Side-chain swaps in a minibinder against a Hahella DUF2383 protein

The surface that the binder covered on its target, a DUF2383 domain-containing protein from Hahella, was built mostly from helices, with a little loop at the edges. It included a stretch rich in hydrophobic side chains, along with polar and charged residues from other parts of the chain.

Target sequence: MMTKSETNSLRDLVKVLNDGIDFYTEAKDKVKSNAVRLVFERMSAIREGAVGRLQPYIVFEKGEKETGHTLGGILREQYAKILASIKDNSEHVYIEQLEEVEDKTLEKIRDAIEEVKAPGVQATLQDIYPTLKRCHDEMSRLQRTTA

The binder was a helical miniprotein of 77 residues.

Starting sequence: MSEAEIRRRIEATGRRIMYLIRRAQRYDDKSLAAQDAADPDQGVIGRYKAIIAALGRELTHLLRILQSLLDQLKAVQ

In silico complex, binder last:
């Protein structure tokens, strides 16, 4: 059982995860490199898995799944698509903007880990965190090497 | 308008868009924090939501401008 504040922290994390799912799914069809496309597919799938593990806790508390997104994520995706259409290195544009989504994701899961006291939810967050950290670090490396 | 001027406007518009995206994220965080407060202040929450809505409208407008500049650039190349 979670407080309202704990539930909202989890919902905030799921919204950012949803931002990334949508963005990676769209971006994978826009990049030239097959290797980068496969990275984006894997990143999206990892986020889908994390959402799937968190949604039951939200449904228990609120009676419905969190399917929302953040305004910043929606706007970042629109901006990236427009910018990619005019830049020579459109692949880097997507990588750069998705790395920003990865930054926000780490912020939100760290916030949730600090806020959520419910032991089962806390254990789930601790289990997911290393995977999301690796995703972030991989995208940071990709951003630096494709600049 | 010249190609050089179109490119300068694209860059300036992009910088403005990125600035406003970062502001929207900050106000979204502020709004969520205010909603989670022990004694939520509906006036403060309302003000943050109004700012977020205004940023969203401005960003939508700027994204349309950026698309128009892209179309203009293609027309002169």

Every structure described here, and every gain, loss or lack of change, was estimated by computation and not measured. Each variant was made from the running best and compared with it. Swaps always refer to positions in the binder.

The first variant carried D28E, in the binder's first helix, and was predicted to bind far better than the start. The starting design could not be placed reliably on the target, so Asp28 had no contacts to compare. Glu28 lay against target Leu71 and hydrogen-bonded to its backbone. Glutamate is one methylene longer than aspartate, and that reach may have helped this design settle into place. The variant became the running best.

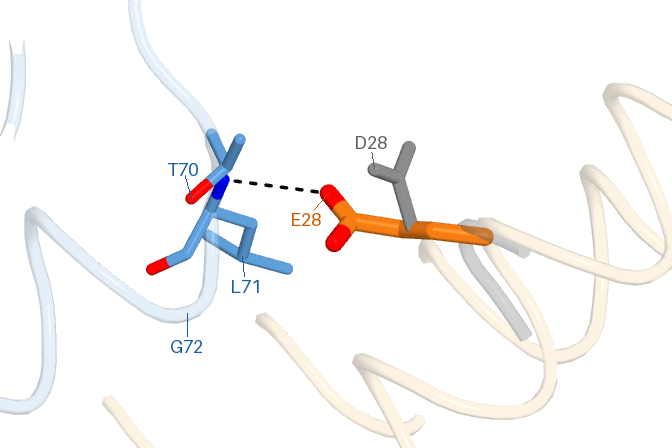
The D28E swap beside target Thr70, Leu71 and Gly72, with the old side chain in gray, the new one in orange and target residues in blue. Each close-up shows one of several predicted models, with close polar atoms joined by dashes; the text goes by what most predictions agree on, which may be fewer bonds.

L70F, in the second helix, ranked lower. Both leucine and phenylalanine rested on target Ile86, so the aromatic ring brought no new partner. Its rigid shape may have fitted less well, though the contacts did not show why. Leu70 was kept.

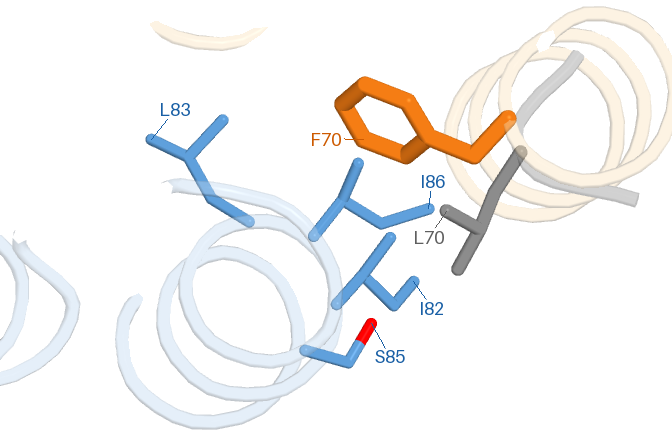
The L70F swap with target Ile82, Leu83, Ser85 and Ile86.

One helical turn away, L66I was predicted to be harmful. Binder Leu66 had touched target Tyr79 and Ile82, whereas isoleucine reached only Ile82. The two side chains are the same size, but isoleucine branches closer to the backbone, which probably drew its bulk away from the tyrosine. The swap was dropped.

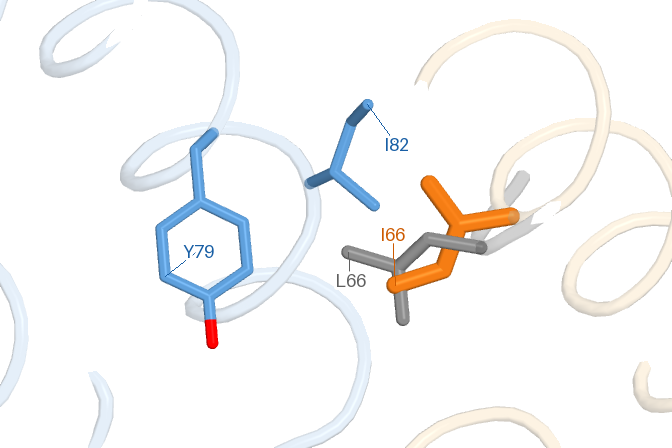
The L66I swap with target Tyr79 and Ile82.

With A24V, in the first helix, the design ranked far higher. Alanine had only grazed target Leu71, while valine packed against it. Binder Glu28, a turn along, also gained a hydrogen bond to the backbone of target Gly72. A modest increase in hydrophobic bulk seems to have filled a gap and seated the neighboring glutamate more snugly. Val24 was carried forward.

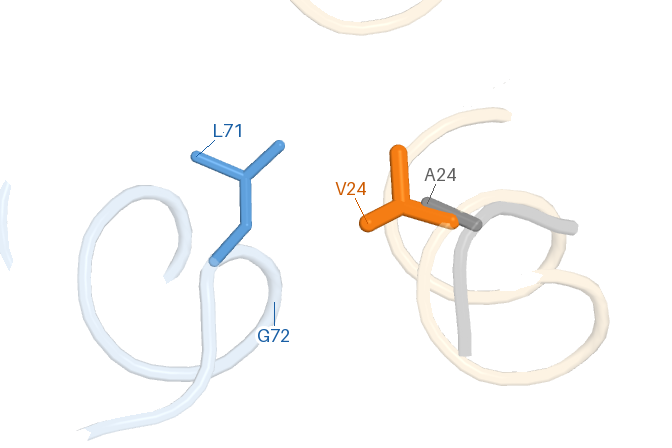
The A24V swap with target Leu71 and Gly72.

Farther along the first helix, D36N was predicted to be helpful. Asp36 had touched and hydrogen-bonded to target Asn8. Asn36 kept a hydrogen bond there, bonded to target Ser9 as well, and settled against target Ser5 with hydrogen bonds involving the backbone of each residue. Binder Leu32 also came to rest on target Asn8. An amide can donate as well as accept hydrogen bonds, which plausibly suited this uncharged polar patch better than a carboxylate did. This variant became the running best.

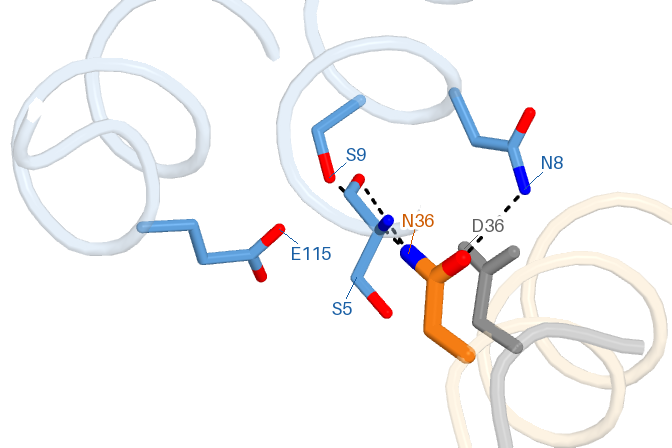
The D36N swap with target Ser5, Asn8, Ser9 and Glu115.

The E28L variant was predicted to bind far worse. Glu28 had hydrogen-bonded to the backbone of target Leu71 and Gly72, and with leucine in its place the binder no longer had a dependable position on the target. A bulky nonpolar side chain may be a poor neighbor for backbone groups that need a polar partner or water, but without a reliable structure this remained an inference. Glu28 stayed.

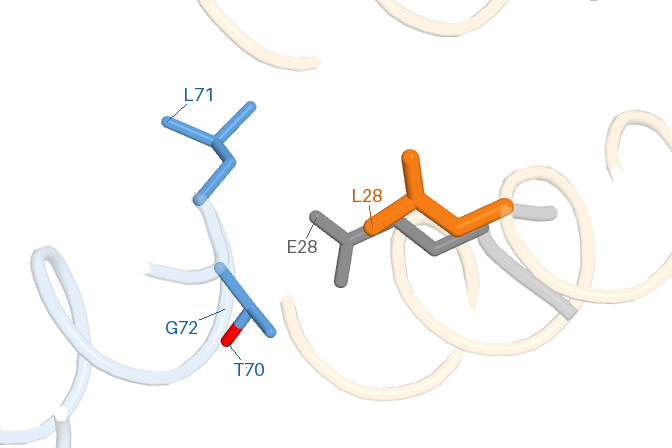
The E28L swap with target Thr70, Leu71 and Gly72.

A variant pairing N36S in the first helix with L70Y in the second ranked about level with the running best. Ser36 still touched target Ser5 and hydrogen-bonded to Asn8, but lost the bonds to Ser5 and Ser9. Binder Tyr70 retained leucine's contacts with target Ser85 and Ile86 and added a hydrogen bond to the Ser85 backbone. A loss at one site may have offset a gain at the other, or neither may have mattered much. Neither swap was kept.

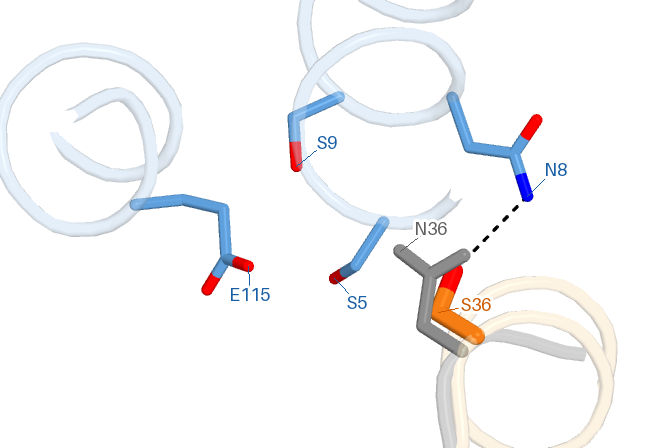
The N36S swap with target Ser5, Asn8, Ser9 and Glu115.

G14I, in the first helix, was predicted to be harmless, though no improvement. Glycine had hardly reached target Tyr79, whereas isoleucine packed against it, and binder Leu70 picked up target Ile82. However, binder Ile10 lost target Ile86, binder Leu63 lost target Gln78, and the salt bridge from binder Glu11 to target Lys87 disappeared. The added bulk apparently traded some contacts for others, and Gly14 remained.

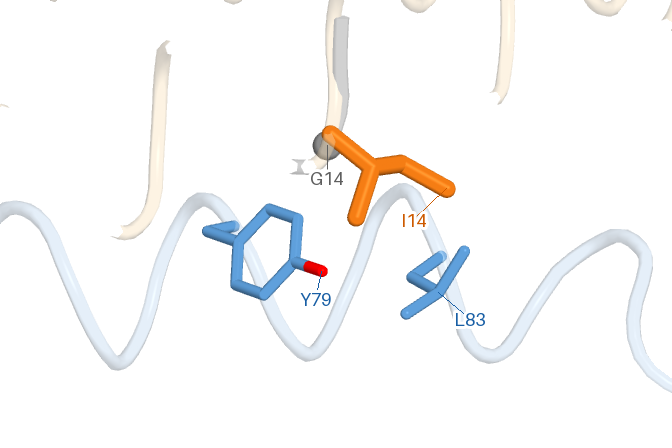
The G14I swap with target Tyr79 and Leu83.

The E11D swap, early in the first helix, left the ranking about the same. Glu11 had formed a salt bridge with Lys87, in a target loop, which the shorter aspartate only brushed. The bridge therefore seemed to contribute little, as is common for charge pairs that water can reach. The running best was unchanged.

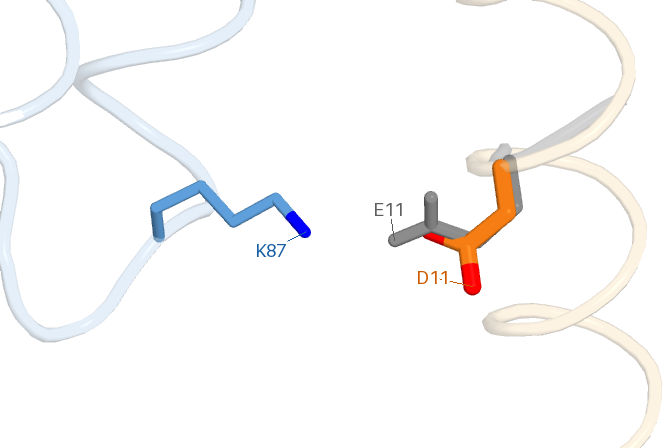
The E11D swap with target Lys87.

Together, M18W and Q25Y in the first helix were predicted to be harmful. Met18 had rested on target Tyr79, and tryptophan extended that contact to target Glu96, Gln97 and Glu100. Binder Tyr25 kept glutamine's contact with target Lys104 and added Gly72. Binder Ile21, Val24 and Glu28 gained contacts with target Tyr79, Gly72 and Thr70, respectively. Meanwhile, binder Glu11 lost its salt bridge, and the backbone of binder Asn36 lost its hydrogen bond to target Ser5. The large rings may have covered charged groups unfavorably or shifted the helix, but neither swap could be blamed alone. Both were dropped.

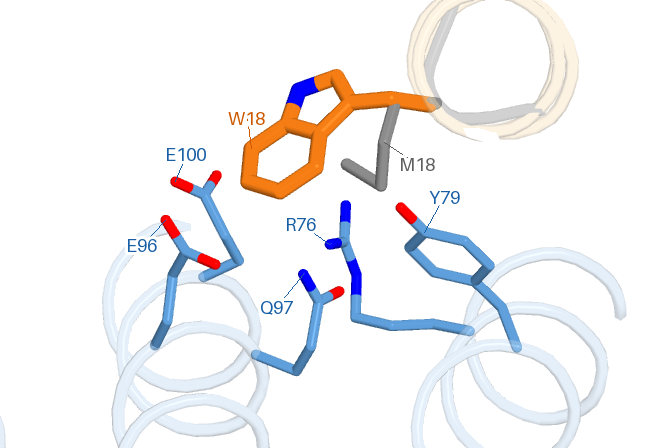
The M18W swap with target Arg76, Tyr79, Glu96, Gln97 and Glu100.

The variant with L59T and L70A, both in the second helix, was predicted to bind better. Thr59 touched target Leu75 as leucine had, while Ala70 kept target Ile86 and gave up Ser85. The new contacts appeared nearby: binder Gln67 met target Ile82, binder Leu73 met target Ile86, and binder Lys74 hydrogen-bonded to target Ser85. Smaller side chains may have let the helix lie closer to the target. Neither swap was tried alone, so the credit belonged to the pair, and both entered the running best.

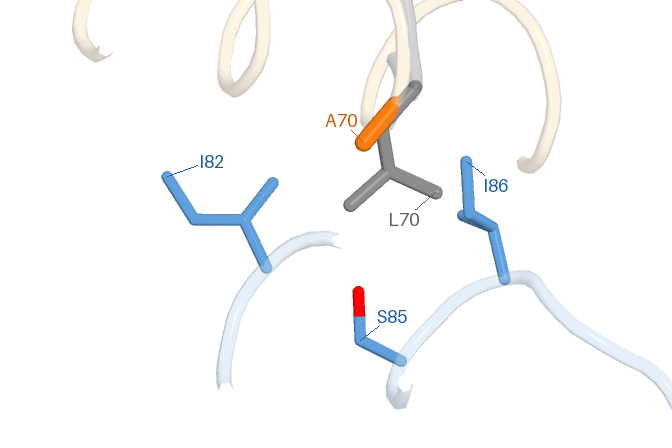
The L70A swap with target Ile82, Ser85 and Ile86.

E28T made little difference to predicted binding. Threonine had no lasting contact with the target, giving up glutamate's packing against Leu71 and its hydrogen bonds to the Leu71 and Gly72 backbone, while binder Met18 gained target Gln97. The contacts did not explain why this loss was tolerated when designs with aspartate or leucine here had fared so poorly. Perhaps the interface now had enough support elsewhere, and a small, neutral, polar residue caused no conflict. Glu28 was retained.

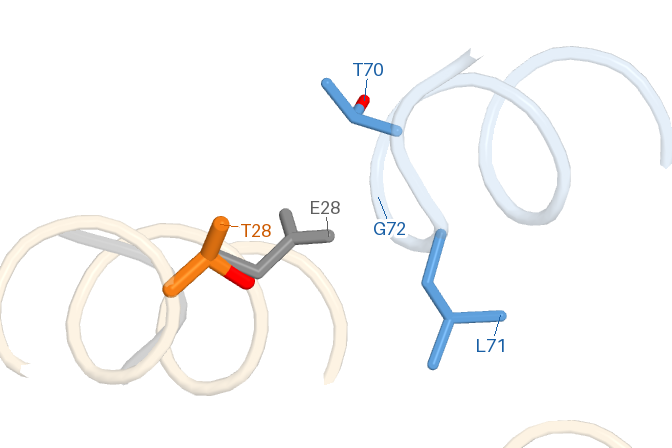
The E28T swap with target Thr70, Leu71 and Gly72.

The E11N variant ranked alongside the running best. Asparagine removed the negative charge and left only a glancing contact with target Lys87 in place of the salt bridge. This suggested that the charge was as dispensable as the length had been. The swap was not adopted.

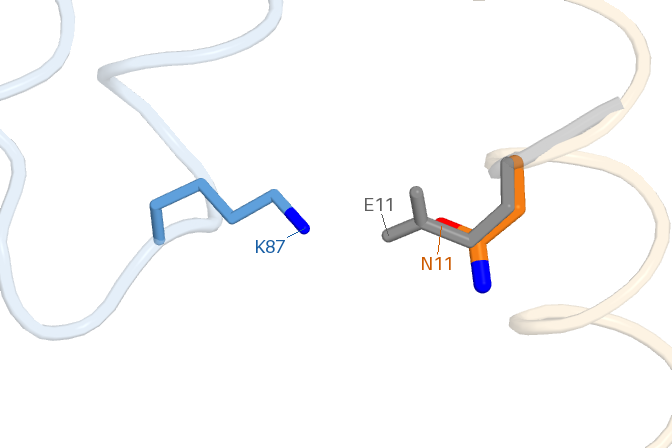
The E11N swap with target Lys87.

At the same position, E11L was predicted to be neutral. Leucine could not form the salt bridge with target Lys87 and found no stable partner of its own. A hydrophobic side chain apparently had nothing to cover here, and Glu11 stayed.

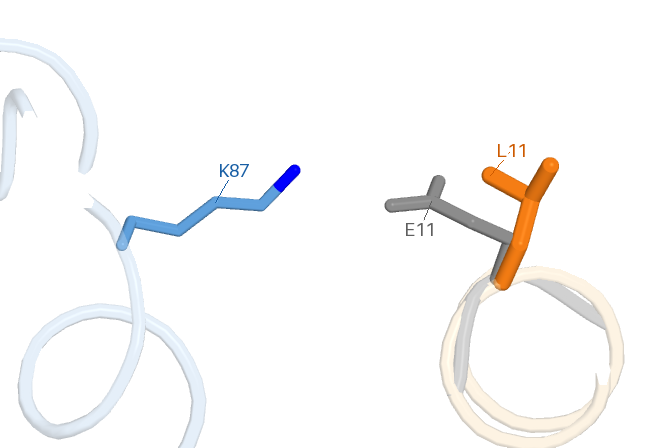
The E11L swap with target Lys87.

With E11Y, the design was predicted to bind about as well as before. Tyrosine lost the bridge to target Lys87 and, despite its reach, made no persistent contact with the target. Acidic, amide, aliphatic and aromatic replacements had all behaved alike, which suggested a position on the rim of the interface. The running best stood.

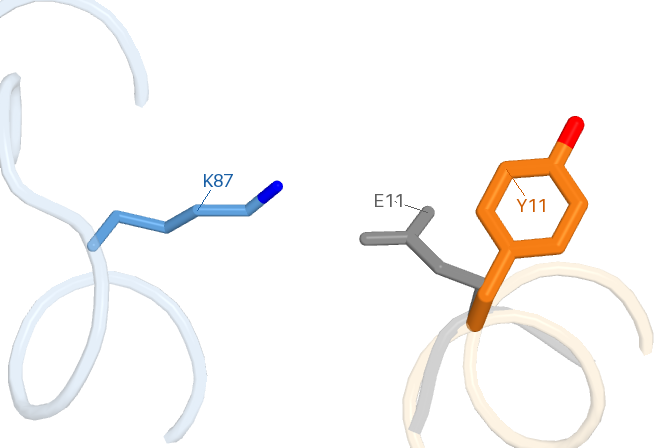
The E11Y swap with target Lys87.

D29L, in the first helix, ranked about the same as the running best. Asp29 had formed salt bridges with target Lys104 and Lys108, but also sat near the like charges of target Asp12 and Glu107. Leucine only skimmed target Glu107, Lys108 and Asp111. Binder Gln25 gained a contact with target Lys104, and binder Glu28 stopped packing against target Leu71. Removing attraction and repulsion together may have left the balance unchanged. Asp29 was kept.

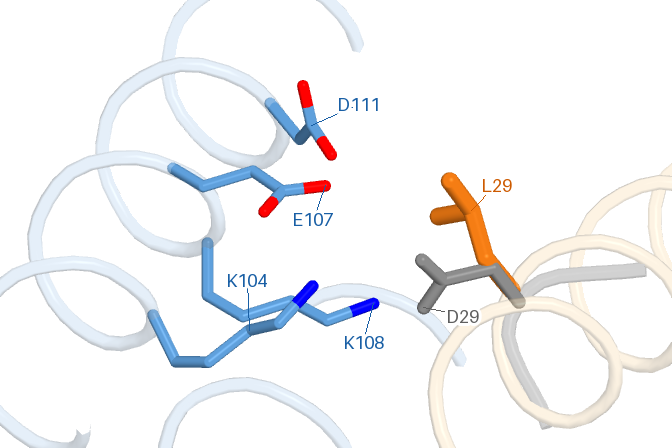
The D29L swap with target Lys104, Glu107, Lys108 and Asp111.

The best design overall carried A24V, D28E, D36N, L59T and L70A. It ranked far higher than the start, and its interface was predicted with confidence.

Final sequence: MSEAEIRRRIEATGRRIMYLIRRVQRYEDKSLAAQNAADPDQGVIGRYKAIIAALGRETTHLLRILQSLADQLKAVQ

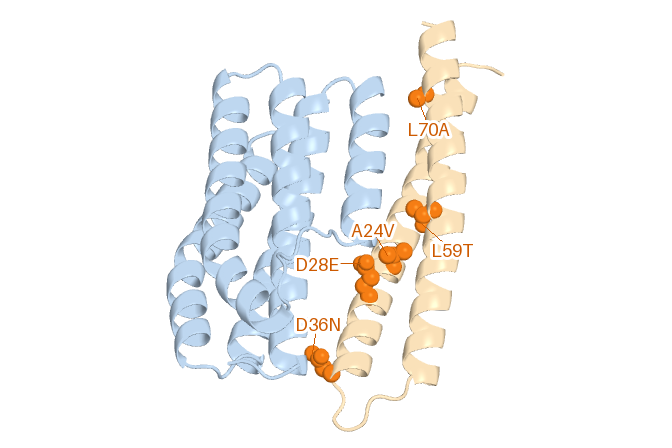
The whole final complex, with the target in pale blue, the binder in pale orange and the side chains that differ from the start as orange spheres.

The predictions favored a binder that covered the target's hydrophobic stretch of Leu71, Leu75, Tyr79, Ile82 and Ile86 with well-fitted, mostly aliphatic side chains. Valine was preferred to alanine at binder position 24, and leucine to isoleucine at 66. The smaller Thr59 and Ala70 were favored as a pair. Binder Ile10, Ile17, Met18, Ile21, Leu63 and Leu73 also lined this surface, although none was varied alone.

Polar parts of the target were best met by hydrogen-bonding side chains: asparagine at binder position 36 for target Ser5, Asn8 and Ser9, and glutamate at 28 for the backbone of target Leu71 and Gly72, with threonine an equal alternative in the best design. The salt bridges from binder positions 11 and 29 could be given up at little predicted cost. The choices to avoid were aspartate or leucine at 28, phenylalanine at 70, and tryptophan at 18 combined with tyrosine at 25. Against this target, the predictions tended to reward close fit and suitable polar partners over added bulk.